The target is an acylphosphatase from Roseibacillus, or possibly one domain of it. The site combines a helical stretch with neighbouring strands and a loop residue, offering hydrophobic patches bordered by charged side chains. All structures and outcomes here are computed, and none has been measured in an experiment.

Target sequence: MIARQTIFEGRVQGVGFRYSCKELAKGYDLTGSVENLPDGTVRLILQGEAHEIDEYLQDLSEESALAHHIKGSLTTPVEVDENRIGFLILK

The binder is an antibody Fv with a heavy chain (HC) and a light chain (LC), each numbered sequentially.

Starting design: VH: QVQLQESGPGLVKPSQTLSLTCTVSGYWKKHFLQWNWIRQHPGKGLEWIGYIFNETNAKYNPSLKSRVTISRDTSKNQFSLKLSSVTAADTAVYYCARYEDIEAYWGQGTLVTVSS VL: DVVMTQSPLSLPVTLGQPASISCRSSQSPRISNGYFVLEWFQQRPGQSPRLLIYGVSNLDSGVPDRFSGSGSGTDFTLKISRVEAEDVGVYYCYQRRLGTSTFGQGTKLEIK

Predicted starting complex, target first:
């Protein structure tokens, strides 16, 4: 059980990106959240087994509709939230 | 295990374009990777040149931005550095590196000498 | 642009003694969740750089626990509790917050 934050930059707000992240999460045993940040970026939190997180991010990077909008990202570790349930769109 | 190897001419004449290729071998599933070039002048510290994210989004050291292009060829598992209008001041060991989450994989480095 | 400034640039140390290297950034490498994208690299003579510490204080896999990192804001420190012969080399702080990445000037650690 680990947690990771990915910050995405590009044309990632107002294009259905957060919804697509949530739909993709249905295929994985992961909890987390996705939200728009005030600086125009998107924050994705994924929590679960490392291989599930890696597979999720791999699929997201290969999804042509989503990947086309992403111009940069940075993935960093974050603390596990043991109370996290499901995958939520925040904001 | 991921391995990176720099290749290209070891000697480049002033005013020419320095061109290097990094070949990536070893395999596992990957996402959102930064493909970096870094250099080290003789007896000096490390200088970040730039990276490419995926195929098209590059960021460069502002001091080099006007002369540098980094590109990626996904069909060949390669990415490249072009540095134009070189001078003797561009003589350095050039490293390629891949950042994956918090992990970093570096090549062995290749010396490029700029001399008449 | 973020400028990374290391001190000292040359650090002669007696075997078994502690060593401390400072790094100051012109802007905080902190991102929105409080994580600092601040890393330390070691370059042994004739070798490629090796990651030691990520996120200010987390040791990379296989790094001896005599290495530690600390700091916040714009001031960061790498410490070696007991210097060993294999610790000879140059140490770099590095930031890679979204945007351009920057290395410090390097600190050359030598045995007296």
């Amino acid at each position: 059980m680990i947690a990771r934050q990915t910050i995405f930059e590009g044309r990632v707000q107002g294009v259905g990106f957060r919804y697509s992240c949530k739909e993709l999460a249905k295929g994985y045993d992961l909890t987390g959240s996705v939200e728009n940040l005030p600086d125009g970026t998107v924050r994705l939190i994924l929590q679960g087994e490392a291989h599930e997180i890696d597979e999720y991010l791999q699929d997201l990077s290969e999804e042509s509709a989503l990947a086309h909008h992403i111009k940069g990202s940075l993935t960093t570790p974050v603390e596990v939230d043991e109370n996290r349930i499901g995958f939520l769109i925040l904001k | 295990q991921v391995q990176l190897q720099e290749s290209g001419p070891g000697l480049v004449k002033p005013s020419q374009t320095l061109s290097l290729t990094c070949t990536v071998s070893g395999y596992w599933k990957k996402h959102f990777l930064q493909w970096n070039w870094i250099r080290q002048h003789p007896g000096k510290g490390l200088e970040w040149i730039g990276y490419i994210f995926n195929e098209t989004n590059a960021k460069y050291n502002p001091s080099l931005k006007s002369r540098v292009t980094i590109s990626r060829d996904t069909s060949k598992n390669q990415f490249s550095l072009k540095l134009s209008s070189v001078t003797a001041a561009d003589t350095a060991v050039y490293y390629c590196a891949r950042y994956e989450d918090i992990e970093a994989y570096w090549g062995q480095g290749t010396l490029v000498t700029v001399s008449s | 642009d973020v400028v990374m400034t290391q001190s000292p640039l040359s650090l002669p140390v007696t075997l078994g003694q502690p060593a401390s290297i400072s790094c100051r950034s012109s802007q905080s490498p902190r991102i929105s969740n409080g994580y600092f994208v601040l890393e330390w690299f070691q370059q042994r003579p004739g070798q490629s750089p090796r990651l030691l510490i990520y996120g200010v204080s987390n040791l990379d896999s296989g790094v001896p626990d005599r290495f530690s990192g600390s700091g916040s804001g714009t001031d960061f420190t790498l410490k070696i509790s007991r210097v060993e012969a294999e610790d000879v080399g140059v140490y770099y702080c590095y930031q890679r917050r979204l945007g351009t990445s920057t290395f410090g000037q390097g600190t050359k650690l030598e045995i007296k």

At the outset, the HC meets the target's helix around D54 to S61, the stretch from I70 to S73, and R4 and E9. The LC meets target Q5, R43, L74, T76 and P77. Each round modifies the parent, meaning the best design so far.

## Round 1

Introducing HC H to Y at position 31 and LC N to G at position 33 increases predicted affinity, and this becomes the parent. In CDR-H1, tyrosine keeps histidine's hydrogen bond to target D54 and its packing against D54, L57 and Q58.

In CDR-L1, glycine gives up asparagine's hydrogen bond to target Q5, but the LC S32 backbone now bonds to Q5. LC I31 also gains contact with target L74, and LC L98 with target S73. Glycine may let the loop settle closer, though either replacement could account for the gain.

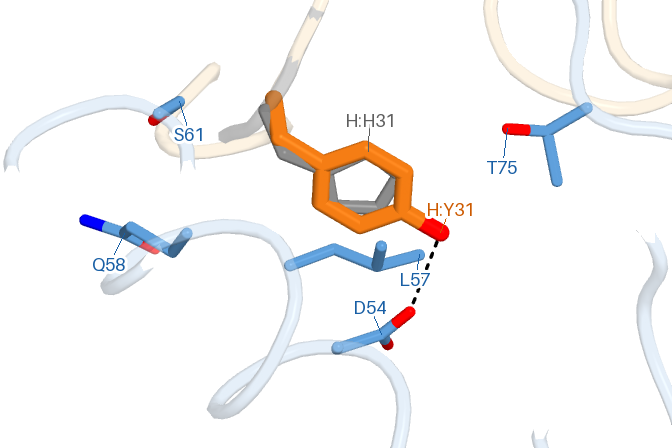
HC H to Y at position 31 beside target D54, L57 and Q58, with the old side chain gray, the new one orange and target residues blue. Here and below, any dashes link polar atoms that lie close in one sampled model; the discussion ignores those that don't recur across predictions.

## Round 2

If the binder takes on HC F to H at position 32 and LC Y to R at position 35, its engagement will likely be severely impaired. No reliable binding pose emerges, so the parent stays. HC F32 normally nestles among target F8, L57, L60, S61, I70 and S73, a largely greasy pocket that should suit polar histidine poorly. LC Y35 normally lies against target T76 and P77, so the loss could come from either side.

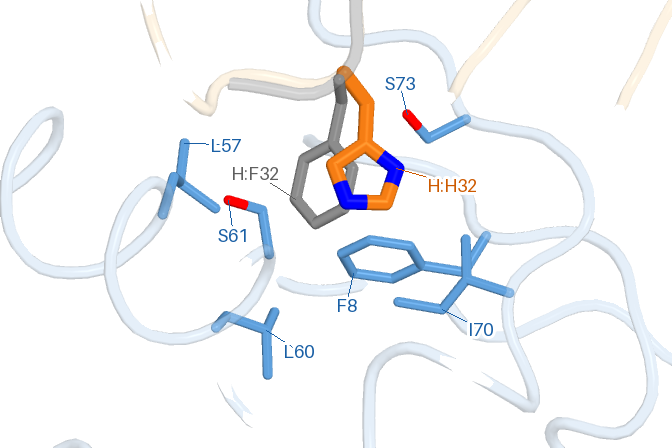
HC F to H at position 32, laid onto the parent's pose among target F8, L57, L60 and I70.

## Round 3

The sequence containing HC K to G at position 30 and LC L to W at position 98 is predicted to bind more loosely and is dropped. HC position 30 has no consistent target contact with either residue. In CDR-L3, leucine rests on target I7, S73 and L74, whereas tryptophan keeps I7, leaves S73 and L74, and hydrogen bonds to E9.

Hydrogen bonds also appear from HC Y31 to target R4 and from HC N57 to the target I70 backbone. These may not repay the lost packing, or glycine may loosen CDR-H1.

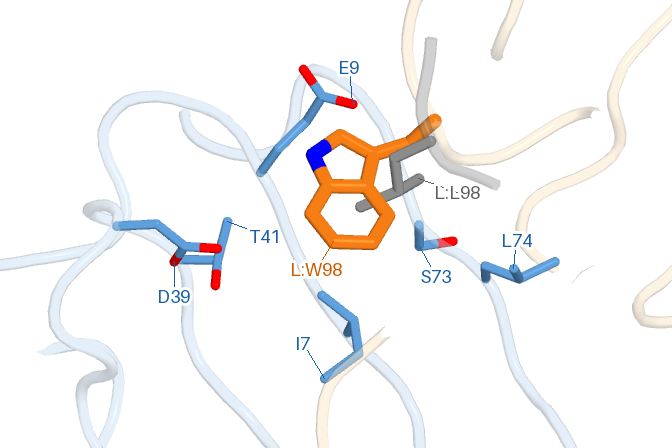
LC L to W at position 98, with target I7, E9, S73 and L74.

## Round 4

Introducing LC Y to R at position 35 alone decreases predicted affinity, so the parent stands. Tyrosine lies against target T76 and P77, while arginine only grazes Q5, P77 and V78. A new hydrogen bond from HC Q34 to the target S73 backbone does not rescue it. Aromatic rings stack well on proline, and a flexible, charged chain is probably a poor substitute.

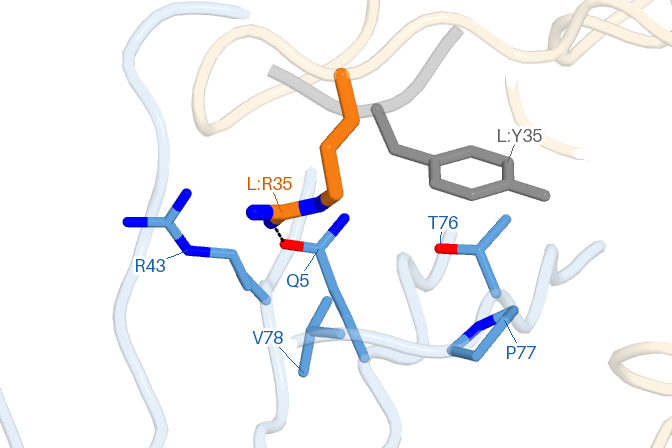
LC Y to R at position 35, near target Q5, T76, P77 and V78.

## Round 5

With HC Y to D at position 31, engagement will likely be impaired, and the tyrosine stays. Aspartate touches target S61 but loses the hydrogen bond to D54 and the packing along D54, L57 and Q58. It is probably too short to cover this helix face, and its negative charge makes it an unsuitable partner for D54.

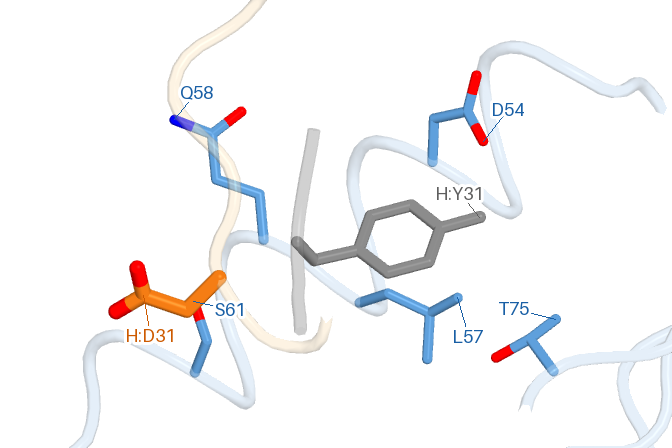
HC Y to D at position 31, beside target D54, L57, Q58 and S61.

## Round 6

The sequence containing HC Y to V at position 31 and LC Y to L at position 35 binds far more loosely in the model and is discarded. Valine packs against target L57, Q58 and S61 but cannot hydrogen bond to D54. Leucine moves off target T76 and P77 toward Q5 and V78, and the LC S32 backbone bond to Q5 disappears. Hydrophobicity alone seems insufficient to replace both tyrosines, although their shares of the loss are unknown.

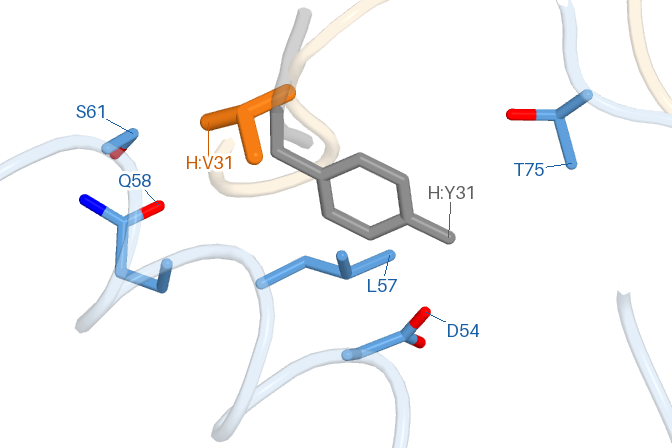
HC Y to V at position 31, with target D54, L57, Q58 and S61.

## Round 7

Introducing HC F to L at position 53 and LC Y to V at position 35 sharply decreases predicted affinity. The model cannot place this variant with confidence, and the parent is kept. HC F53, in CDR-H2, normally spreads across target I70, K71, G72 and S73, where glycine leaves room for a flat ring. Removing that ring along with the one on target P77 plausibly takes away too much packing.

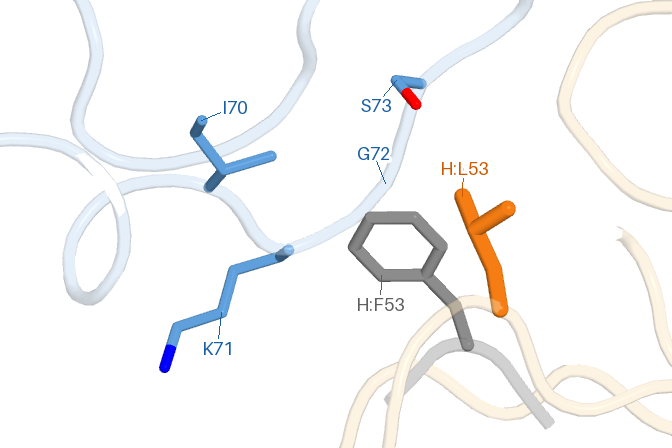
HC F to L at position 53, laid onto the parent's pose by target I70, K71, G72 and S73.

## Round 8

If the binder takes on LC S to A at position 32, its engagement will likely be enhanced, and this is the new parent. Both residues hydrogen bond to target Q5 through the backbone, so that bond needs no hydroxyl. The unchanged contact does not explain the gain. One possibility is that alanine avoids the cost of partly burying a polar group.

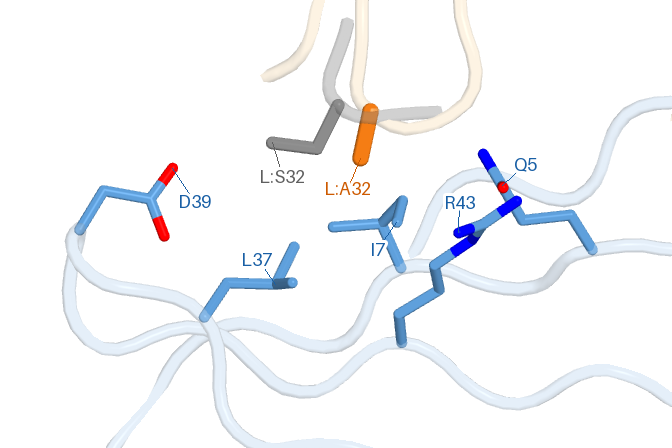
LC S to A at position 32, near target Q5, I7, L37 and R43.

## Round 9

The sequence containing HC F to L at position 53 and LC F to S at position 36 is expected to bind more loosely and is not kept. Leucine retains only target G72 from the stretch that phenylalanine covers, although HC N57 gains a hydrogen bond to the target I70 backbone. LC position 36 has no lasting target contact either way. Reduced packing is a plausible cause, but serine could also weaken the internal support of CDR-L1.

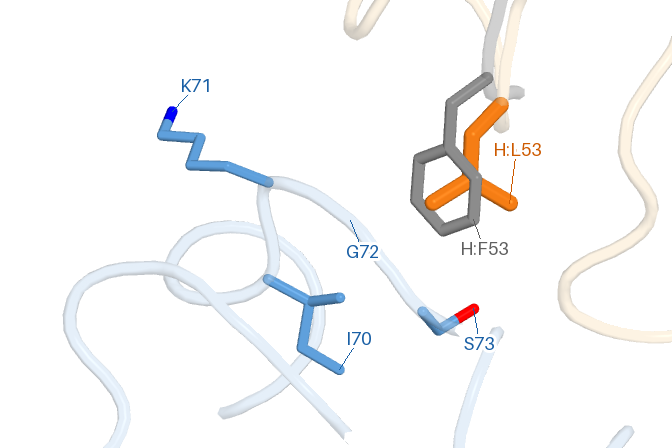
HC F to L at position 53, against target I70 through S73.

## Round 10

Introducing HC K to Q at position 29 decreases predicted affinity, so lysine remains. In the parent, this CDR-H1 lysine forms a salt bridge with target D54. Neutral glutamine loses it and merely brushes Q58, which suggests that the positive charge is useful beside this acidic part of the helix.

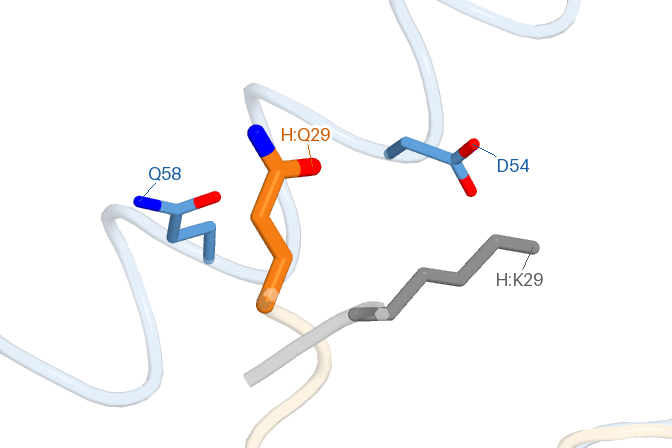
HC K to Q at position 29, with target D54 and Q58.

## Round 11

With HC N to Q at position 54 and HC E to G at position 55, engagement will likely be enhanced, and the pair is carried forward as the parent. Neither original CDR-H2 residue contacts the target consistently. Afterwards, glutamine just reaches target S61 and glycine still has no regular contact. That explains little. Glycine might ease the turn next to HC F53, or removing a negative charge might help, but neither replacement is tested alone.

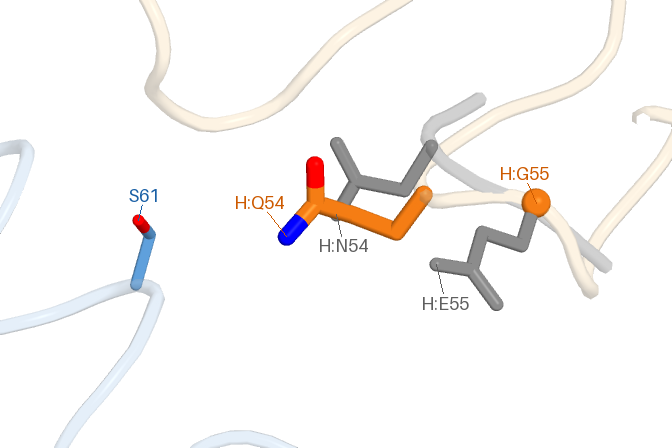
HC N to Q at position 54 and HC E to G at position 55, near target S61.

## Round 12

The sequence containing HC F to L at position 53 and LC Y to R at position 35 is predicted to bind far more loosely, leaving the parent in place. No dependable pose is found. As in round 7, the rings covering target I70 through S73 and target T76 and P77 are both gone, and the revised parent apparently cannot absorb that double loss.

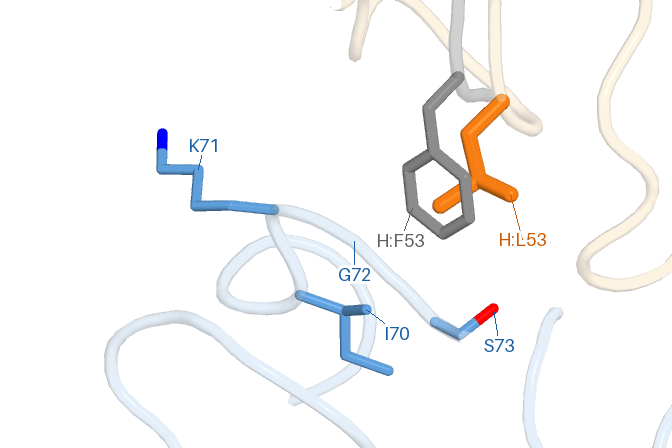
HC F to L at position 53, shown with target I70, K71, G72 and S73.

## Round 13

Introducing HC Y to S at position 99 and LC I to L at position 31 decreases predicted affinity, and neither is kept. Leucine in CDR-L1 preserves isoleucine's contact with target L74 and adds T76. HC position 99 makes no sustained target contact in either form, yet nearby HC D101 loses its packing against target R4. The tyrosine may help hold CDR-H3 in shape, though the leucine could also be responsible.

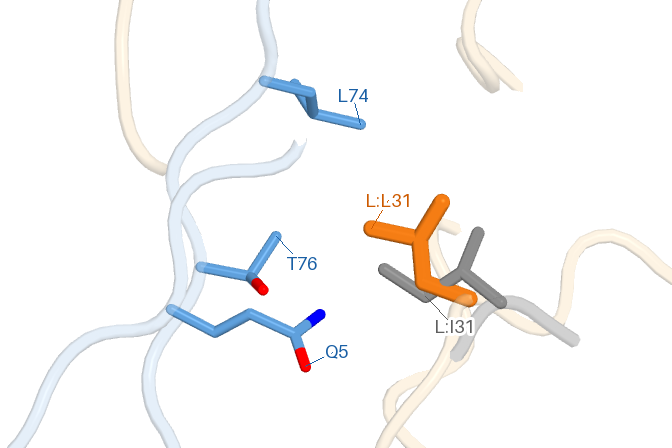
LC I to L at position 31, beside target Q5, L74 and T76.

## Round 14

If the binder takes on only LC I to L at position 31, its engagement will likely be impaired, so isoleucine stays. Leucine still touches target L74 and now reaches I7, but HC K29 loses its packing and salt bridge with target D54. The different branching may subtly alter how the Fv sits. Here and in round 13, leucine gains a local contact while an HC contact is lost.

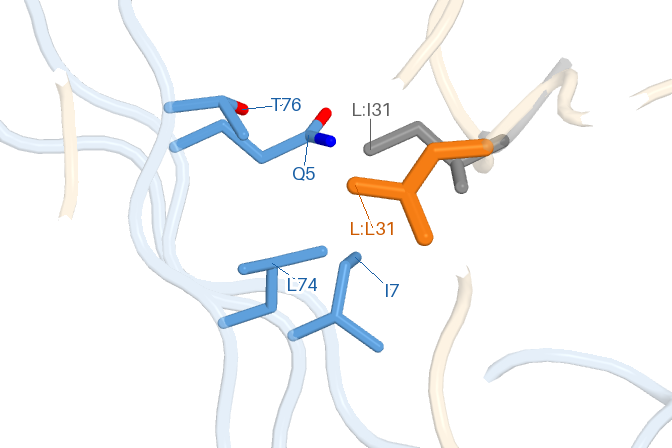
LC I to L at position 31, with target Q5, I7, L74 and T76.

## Round 15

The sequence containing HC D to G at position 101 and LC G to P at position 33 is modelled to bind far more loosely and is set aside. In CDR-H3, aspartate packs against target R4 and T75 and forms a salt bridge with R4, whereas glycine only skims L74 and T75. Proline trades glycine's faint contacts with target Q5 and R43 for a faint one with D39.

The pose shifts, and HC K29 loses target D54 while HC F53 loses target S73. The missing charge, a stiffened CDR-L1 or both could be the cause.

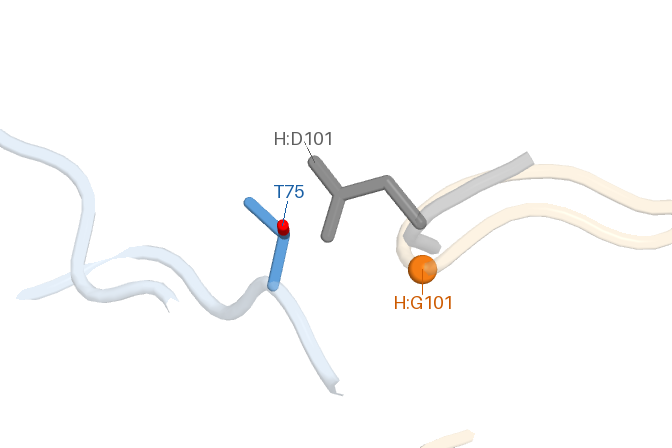
HC D to G at position 101 near target T75, with the old binder laid onto the new pose.

## Round 16

Introducing HC F to L at position 53 and LC V to A at position 56 greatly decreases predicted affinity, and the parent is retained. Leucine holds target I70, K71 and G72 but loses S73, while HC N57 again bonds to the target I70 backbone. LC position 56, in CDR-L2, has no stable target contact before or after. Such modest changes do not fully explain so large a drop, and an indirect effect of the alanine remains possible.

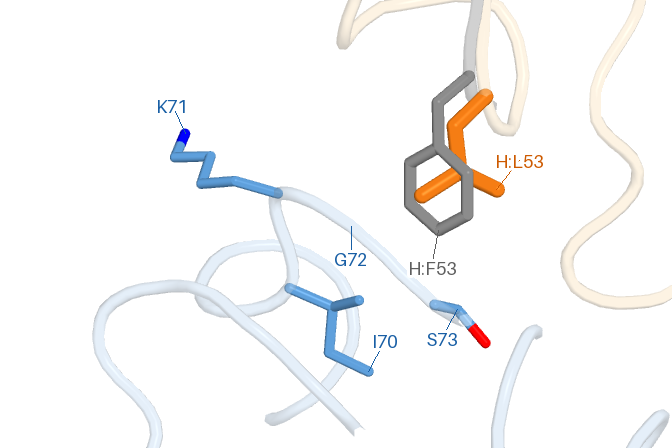
HC F to L at position 53, alongside target I70 through S73.

## What the predictions favor

The best design comes from round 11. It carries HC Y31, Q54 and G55 with LC A32 and G33, has a confidently modelled interface, and is predicted to bind far better than the start.

Final design: VH: QVQLQESGPGLVKPSQTLSLTCTVSGYWKKYFLQWNWIRQHPGKGLEWIGYIFQGTNAKYNPSLKSRVTISRDTSKNQFSLKLSSVTAADTAVYYCARYEDIEAYWGQGTLVTVSS VL: DVVMTQSPLSLPVTLGQPASISCRSSQSPRIAGGYFVLEWFQQRPGQSPRLLIYGVSNLDSGVPDRFSGSGSGTDFTLKISRVEAEDVGVYYCYQRRLGTSTFGQGTKLEIK

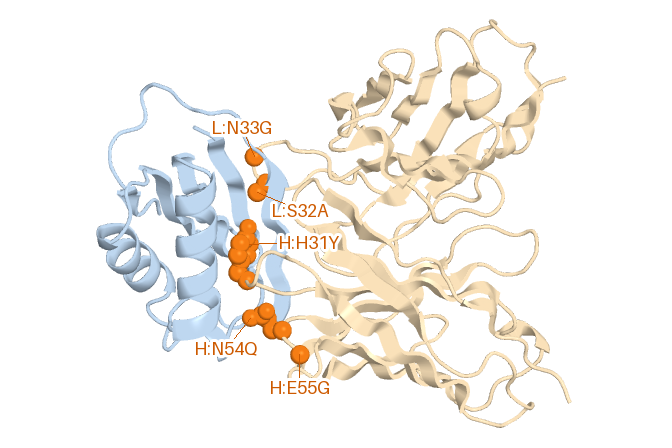
The final complex, with the target pale blue, the binder pale orange and side chains that differ from the start as orange spheres.

The predictions favor aromatic rings at the main packing positions. HC Y31 covers the target helix and hydrogen bonds to D54, and LC Y35 lies on target T76 and P77. HC F32 fills the pocket around target F8, L57, L60 and I70, while HC F53 spans target I70 through S73. Every variant lacking one of these phenylalanines fares worse, although each carries a second replacement.

Around the rings, the model favors complementary charges: HC K29 with target D54 and, with less direct evidence, HC D101 with target R4. HC K59 also pairs with target E9 but is never varied. Near target L74, the preferred side chains are isoleucine at LC 31 and, more tentatively, leucine at LC 98. Small residues appear to suit LC 32 and 33, with the backbone of LC A32 bonding to target Q5.

The changes to avoid are shrinking or charging the aromatic positions, removing the salt bridges, and accepting a new local contact at the cost of established ones.